Q: The target is a diguanylate cyclase from Bacteroidales.

Target sequence: MTEDEELKARIEAAKKDLSFFSLYWDDIQNTDWISDEELEEGINDCLDDLNDAQDKLNENGSPP

Starting minibinder sequence: SPPLTKAEAATRVQELVEIAVKVKDKKEFERFRRRVRAVVQSLSNSNVEKLIEAGREVGAEKGKTEEGESAEILTFYLILEFGKKKKAAAA

Predicted complex (target, then binder):
């Protein structure tokens, strides 16, 4: 697998994780055992992965 | 760690969901979190990705049942602990 293919796979995985958070946000927030801070951390980790992989693809000249 | 098949990943997730369904209080939840962390730390990145996908599938299949909601919580913690693992490896 090329570096660009790996970067694209990372972007897709981050998008799947963000979609999961969006779909189940209410269910996750309604549990007393998951704090808002942990949820934000999870979302921010996914956004960091997405942005980092996108930036590296842009540096390589590959379309998104 | 050896590659997991899709069936093995589904079985492993179902076992974790059964534990999650029985969690009644914060102390039991903290023990469950530590188990999830240990699972993520012990498996290859590819195998963790298979567990996350299996967790998504159980959550979607079971919907708004106790089992489905537990699968959603499990899947969230798999994603969170995996994110932490990936960040630690990149540092």
């Amino acid at each position: 697998m090329t570096e660009d293919e790996e970067l694209k796979a990372r972007i897709e995985a981050a998008k799947k994780d963000l979609s999961f958070f969006s779909l189940y946000w209410d269910d996750i927030q309604n549990t007393d055992w998951i704090s808002d801070e942990e949820l934000e951390e999870g979302i921010n980790d996914c956004l960091d992965d997405l942005n980092d992989a996108q930036d590296k693809l842009n540096e390589n000249g590959s379309p998104p | 760690s050896p590659p997991l098949t899709k069936a093995e990943a589904a079985t492993r997730v179902q076992e974790l969901v059964e534990i999650a369904v029985k969690v009644k209080d914060k102390k039991e939840f903290e023990r469950f979190r530590r188990r999830v962390r240990a699972v993520v730390q012990s498996l290859s990145n590819s195998n963790v990705e298979k567990l996350i996908e299996a967790g998504r599938e159980v959550g979607a299949e079971k919907g708004k049942t106790e089992e489905g909601e537990s699968a959603e919580i499990l899947t969230f913690y798999l994603i969170l602990e995996f994110g932490k693992k990936k960040k630690a490896a990149a540092a």

A: All structures and binding effects discussed here are computed predictions, not experimental measurements.

Q: What happens when I73H and F76L are made together in the binder's helix 4?

A: The pair is predicted to impair binding, so the starting design remains the baseline, the best design so far. Originally, I73 rests against the target's T31 and I34, and F76 sits among its F21, I28, I34 and L39. The variant cannot be placed reliably, so its contacts are unknown. A polar histidine and a smaller leucine may cover this largely hydrophobic patch less well.

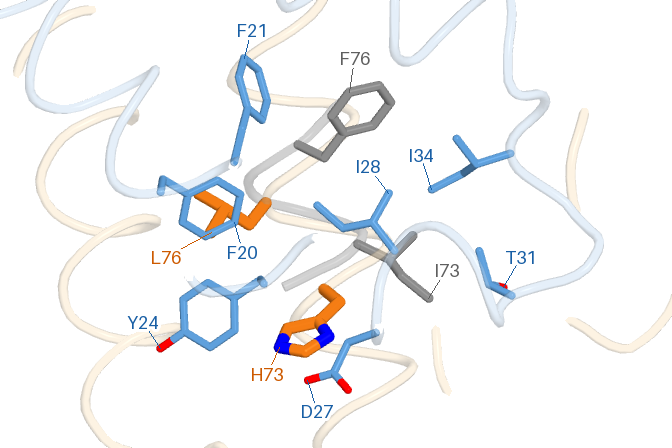
F76L and I73H overlaid on the earlier pose near target F21, I28, T31 and I34, with old side chains gray, new ones orange and target residues blue. Dashes in these pictures mark polar contacts in a single prediction; the text follows the consensus of the predictions, so the two can differ.

Q: And E72K with Y77L, in the same helix?

A: This variant comes out far ahead in the prediction and becomes the baseline. Binder E72 lay against the target's Y24 and D27, putting acid beside acid. Lysine keeps both contacts and forms a salt bridge with D27. At binder position 77, leucine gives up tyrosine's hydrogen bond to the backbone of target W33 and most of its contact with I34. Elsewhere, binder F29, E69 and I73 gain contacts with target I34, D27 and I28, respectively. The charge reversal is a plausible cause, though neither replacement is tested alone.

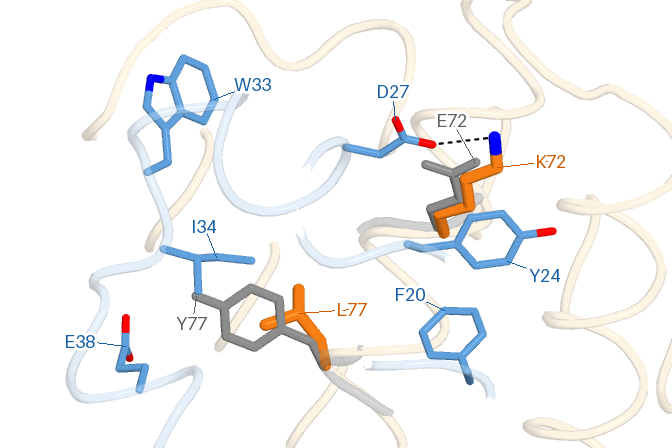
E72K and Y77L with target Y24, D27, W33 and I34.

Q: How does G59M, in the binder's helix 3, fare?

A: It is inferior by the score and is dropped. Glycine only grazes the target's Y24, whereas methionine reaches both F20 and Y24. Binder K72 and F76 also gain contacts, but K64 loses its salt bridge to target D27, and E69 moves off that residue. The long side chain may disturb its neighbours' fit.

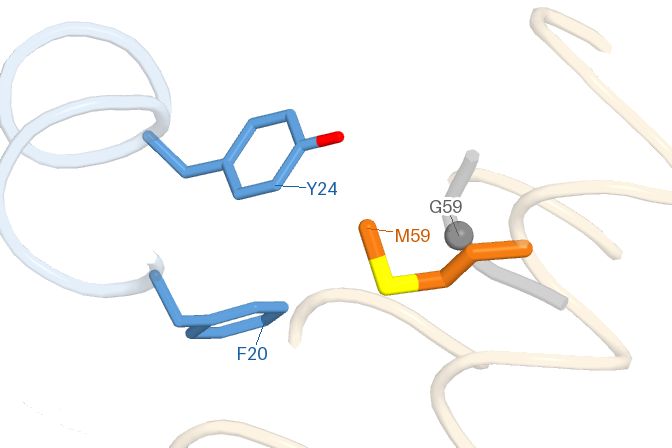
G59M beside target F20 and Y24.

Q: What about G59A?

A: Alanine is predicted to improve binding and joins the baseline. Its methyl group settles against the target's Y24, which glycine hardly reached, with no other contact changing. It seems to fill a small gap beside the ring.

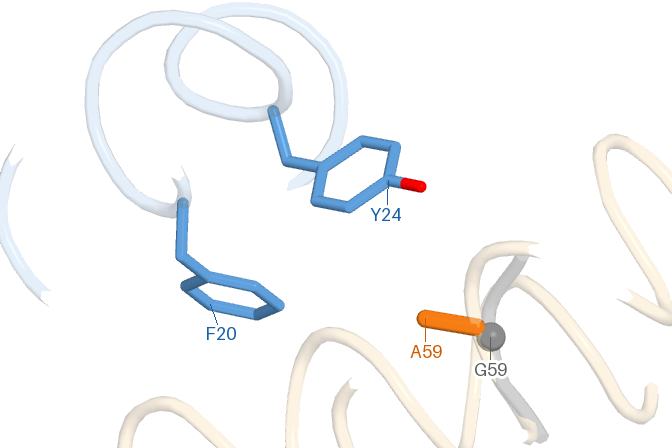
G59A beside target F20 and Y24.

Q: What do E53K in helix 3 and K72I in helix 4 do?

A: Together they are predicted to be severely damaging, and the baseline stands. The salt bridges from binder E53 to target K16 and from binder K72 to target D27 both vanish, and neither new residue holds a lasting contact. The binder shifts, and its E69 and I73 come away from target D27 and I28. Lost charge pairing is a likely cause, but the blame cannot be divided.

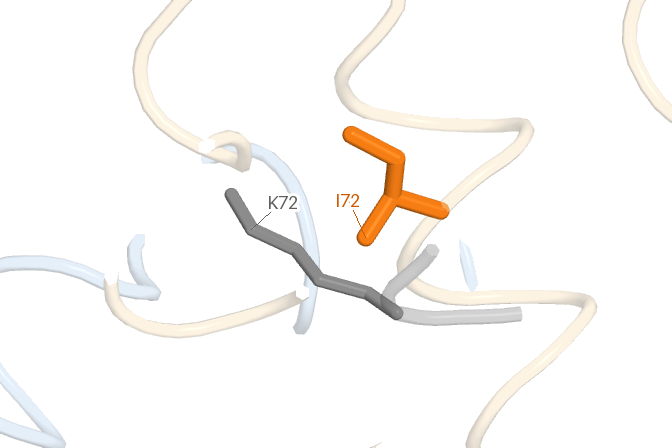
K72I, with the old binder overlaid on the new pose and no target residue near enough to draw.

Q: Suppose helix 4 takes F76Y and L80H?

A: That variant comes out behind in the prediction and is set aside. Tyrosine retains phenylalanine's contacts with the target's F21, I34 and L39 and adds a hydrogen bond to the E38 backbone, but loses I28. Histidine meets target E38, whereas leucine met E41. The new bond may not repay the cost of bringing polar groups into a greasy region.

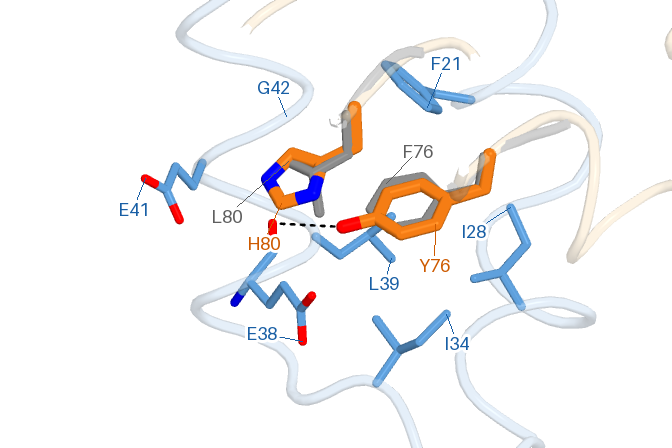
F76Y and L80H among target F21, I28, I34, E38, L39 and E41.

Q: How about D25Y in a binder loop, with T75Y and L80E in helix 4?

A: These are predicted to impair binding greatly, so none is kept. In the baseline, D25 skims target W33, T75 leans on target F20, and L80 lies against target E41. No dependable pose emerges for the variant. Tyrosine might crowd F20, and glutamate might be repelled by E41, but both ideas rest on the old contacts alone.

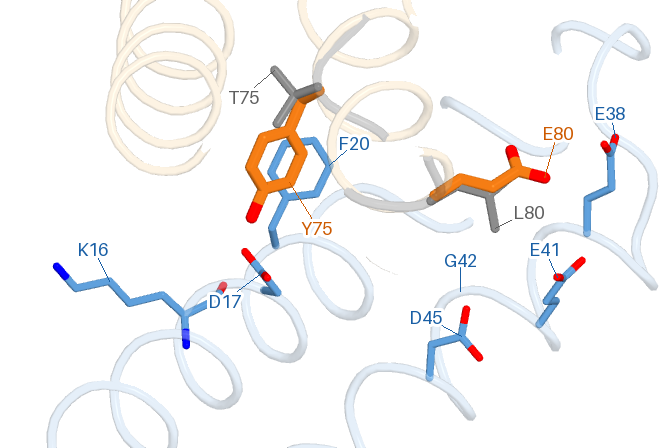
L80E and T75Y overlaid on the earlier pose near target F20, E38 and E41.

Q: And D25W by itself?

A: It is predicted to be tolerated, with no real change, and the baseline keeps D25. Tryptophan, like aspartate, only brushes the target's W33, suggesting that this loop position is peripheral.

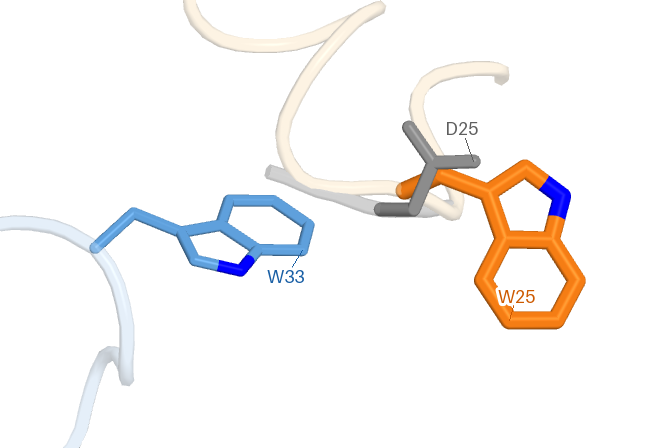
D25W near target W33.

Q: Back in helix 3, what does A59Y give?

A: It falls far behind in the prediction, and alanine stays. Tyrosine still touches the target's Y24, but binder E69 loses its packing against target D27, and binder I73 loses target I28 and I34, although K72 picks up I28. The ring probably needs more room than this site offers.

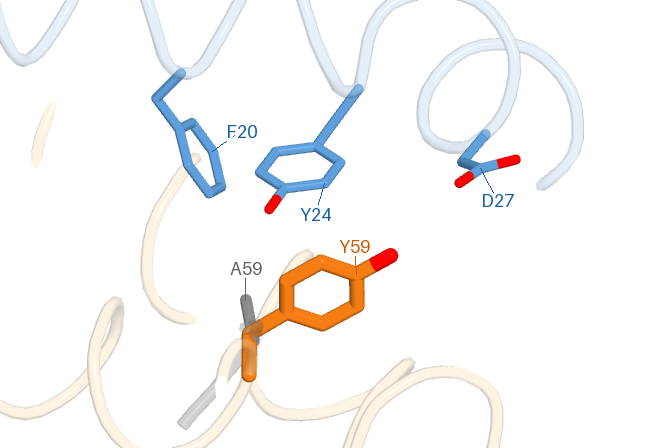
A59Y with target F20, Y24 and D27.

Q: What comes of combining D25T in the loop with E69D and G83R in helix 4?

A: The combination is predicted to be advantageous, and all three enter the baseline. Binder G83 scarcely reached the target's D45. Arginine there forms salt bridges with target D17, D45 and D49 and lies against C46. Binder T25 remains marginal to target W33, while the shorter D69 stops pressing on target D27 but stays near its charge. Binder F76 and L80 gain contact with target E38, while the binder-to-target links from I73 to I34, L80 to E41 and K86 to D49 disappear. A long cation entering an acidic cluster is the likeliest benefit, though this variant does not isolate it.

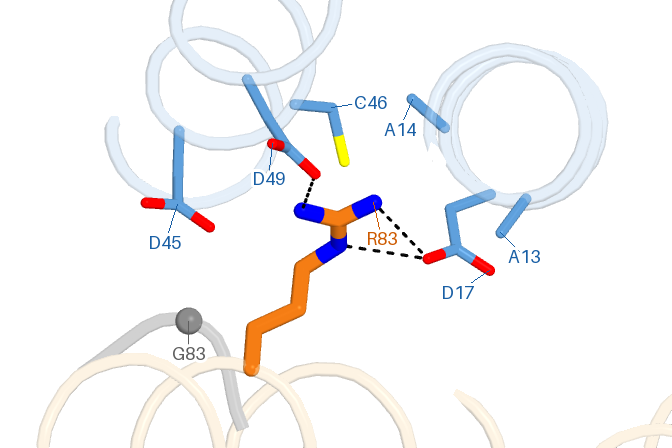
G83R with target D17, D45, C46 and D49.

Q: Does D69M change anything?

A: It is about level by the score, so D69 is retained. Methionine removes a negative charge near the target's D27 and touches that residue instead, and binder F76 regains target I28. The contacts do not explain why this brings no gain.

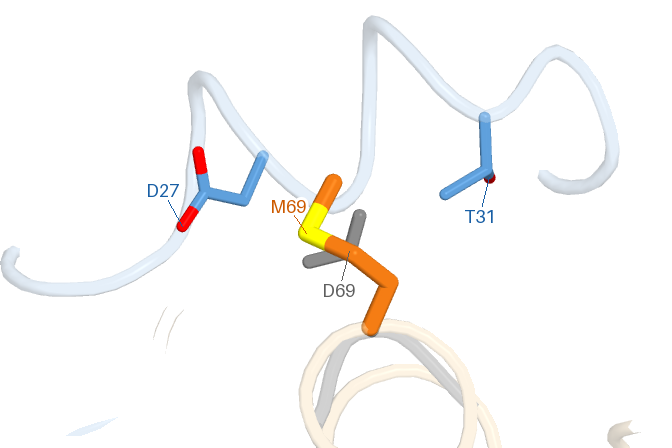
D69M near target D27 and T31.

Q: What about R56M in helix 3?

A: Predicted binding is essentially unchanged, as is the baseline. Methionine preserves arginine's packing against the target's K16 and F20. It gives up the salt bridge to target D17 but also removes a positive charge beside K16, which now pairs with binder E53. These effects may cancel.

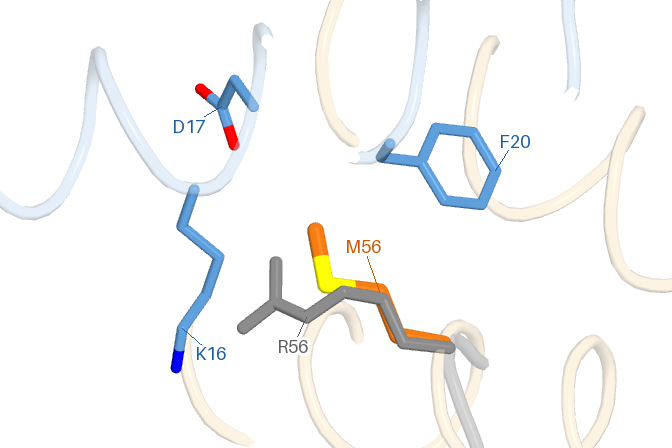
R56M with target K16, D17 and F20.

Q: And K64L in a binder loop, together with K87L in helix 4?

A: The pair is predicted to be tolerated, without a gain, and both lysines stay. Binder K64 bridged to target D27, and K87 to target D45. L64 hardly reaches D27, and L87 has no persistent partner. Those bridges may be dispensable because binder K72 and R83 engage the same acids.

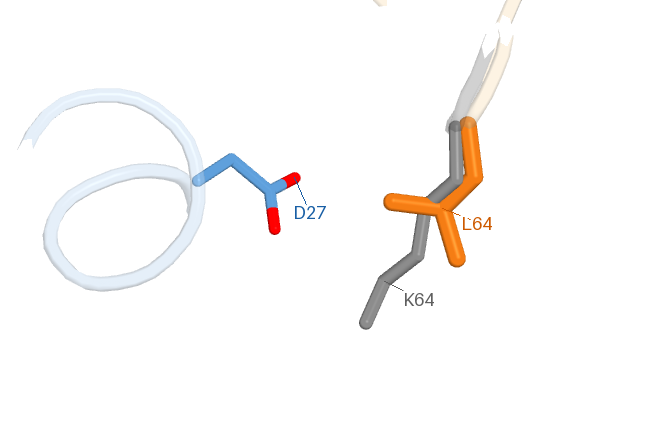
K64L near target D27.

Q: How does A59W compare with the baseline?

A: It is far inferior by the score and is discarded. Tryptophan lies against the target's F20 instead of Y24, alanine's partner. Binder F76 loses target E38, and added contacts from binder E53 and R83 do not compensate. Together with methionine and tyrosine, this suggests that position 59 has room for little more than a methyl group.

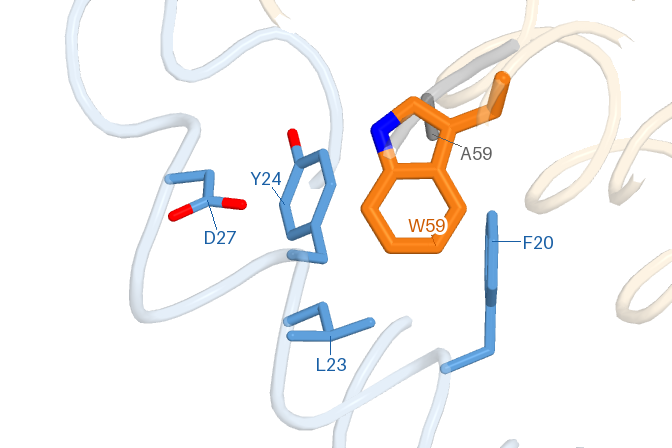
A59W with target F20, L23, Y24 and D27.

Q: What is the effect of I79F in helix 4?

A: It is predicted to impair binding sharply, so isoleucine remains. I79 fits against the target's D17, F20 and F21. Phenylalanine keeps D17 and F21, loses F20 and extends to G42 and C46. Meanwhile, binder R83 loses its bridge to D17 and its contact with C46, so the ring appears to intrude on the arginine's space.

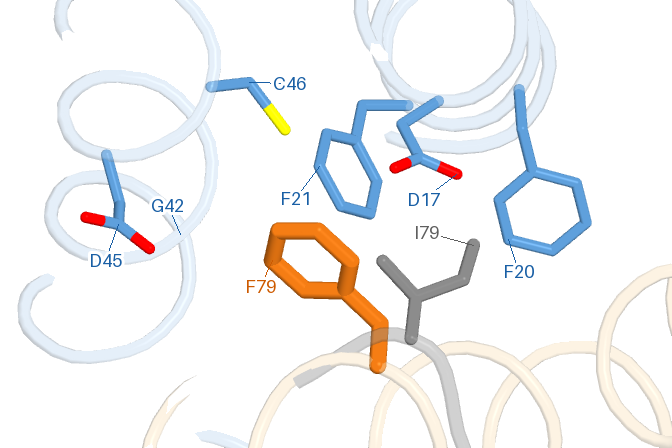
I79F among target D17, F20, F21, G42 and C46.

Q: And R83Y, one helical turn along?

A: This replacement is predicted to be highly damaging and is not adopted. The variant has no trustworthy pose to compare with arginine's contacts at target D17, D45, C46 and D49. Neutral tyrosine cannot form salt bridges, however, which supports the inference that this acidic cluster favors a positive charge.

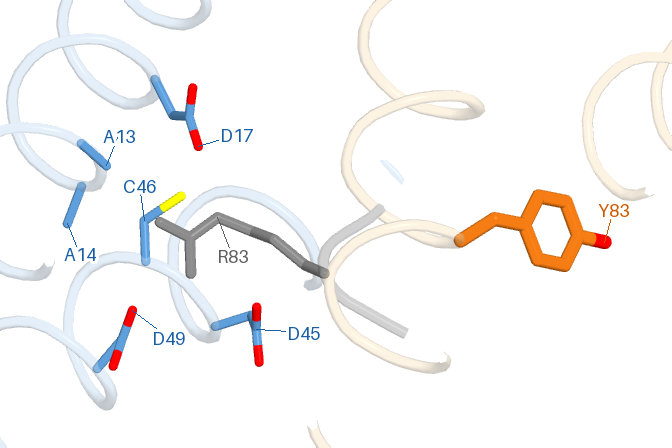
R83Y overlaid on the earlier pose near target D17, D45, C46 and D49.

Q: What happens with F76E and L80V?

A: The variant lands far behind in the prediction, leaving the baseline intact. Glutamate sits where phenylalanine did, against the target's F21, I34 and L39, and touches I28 instead of E38. Burying a charge among such nonpolar residues is probably costly. Valine also loses leucine's contact with target E38, and binder K64 loses its bridge to target D27, so the causes may be several.

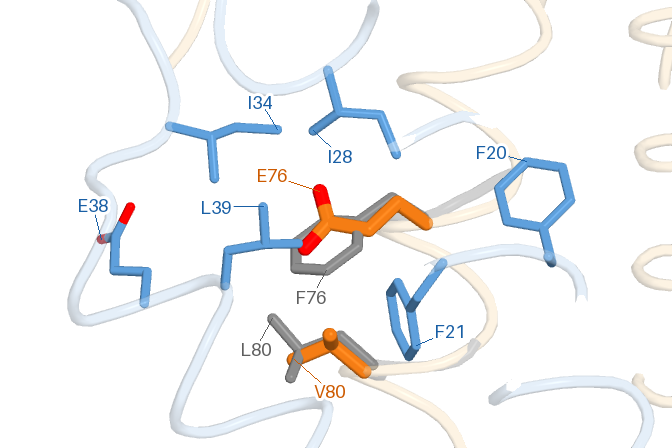
F76E and L80V with target F21, I28, I34, E38 and L39.

Q: How about F29W, R56V and T75V, in helices 2, 3 and 4?

A: They come out roughly even in the prediction and are not carried forward. Tryptophan covers the target's W33 and I34 as phenylalanine did, and V75, similar in size to threonine, keeps target F20. V56 also holds F20 while giving up arginine's contacts with target K16 and D17. Preserving the hydrophobic contacts may be enough here.

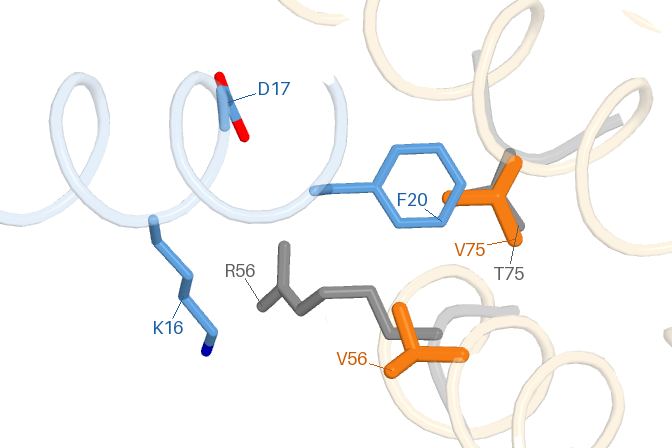
R56V and T75V with target K16, D17 and F20.

Q: And F29V, A59Y and K72D, across those same helices?

A: This set is predicted to be very damaging, and the baseline holds. Valine keeps the target's W33 but loses I34. Tyrosine meets target Y24, as alanine did. Aspartate also keeps Y24, but loses target I28 and swaps lysine's salt bridge for a like charge beside D27. Binder F32 and R33 gain contacts with target W33, while binder F76 and K87 lose target E38 and D45. Since A59Y alone is already far inferior, the cost of the other replacements is uncertain.

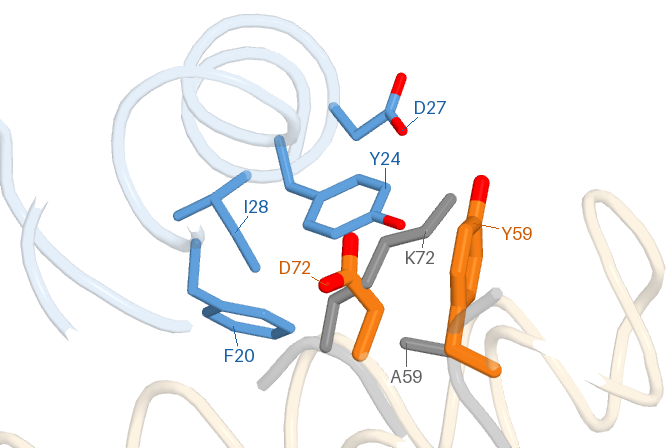
K72D and A59Y with target F20, Y24, D27 and I28.

Q: Which design ranks best overall?

A: The one carrying D25T, G59A, E69D, E72K, Y77L and G83R. It is predicted to bind far better than the start, with a confidently modelled interface.

Its sequence: SPPLTKAEAATRVQELVEIAVKVKTKKEFERFRRRVRAVVQSLSNSNVEKLIEAGREVAAEKGKTEEGDSAKILTFLLILEFRKKKKAAAA

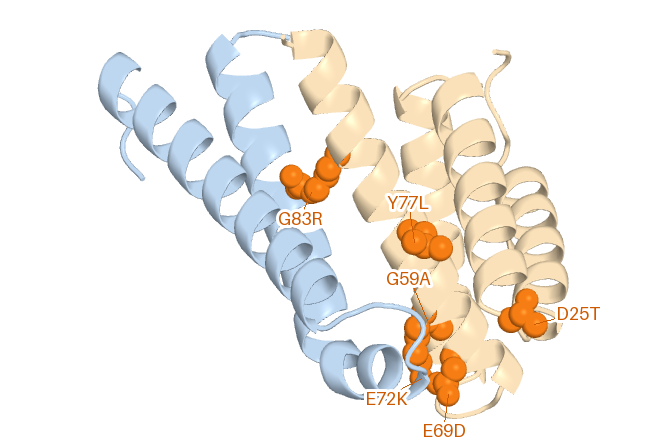
The whole final complex, with the target pale blue, the binder pale orange and side chains that differ from the start as orange spheres.

Q: What does this target want from a binder?

A: The predictions favor a closely fitted hydrophobic centre flanked by positive charges, mostly on the binder's helix 4. Binder I73, F76 and I79 cover the patch around target F20, F21, I28, I34 and L39, with L80 alongside and a small alanine at 59 against target Y24. Arginine at 83 suits the target's D17, D45 and D49. Lysine at 72 appears to suit target D27, although it is only ever changed alongside other positions.

Binder positions 25, 56, 64, 69 and 87 look more forgiving, so not every salt bridge is needed. The predictions argue against bulky residues at 59, phenylalanine at 79 and tyrosine at 83. Less directly, the combined variants discourage polar or acidic replacements at 76 and 80, and loss of the positive charge at 72.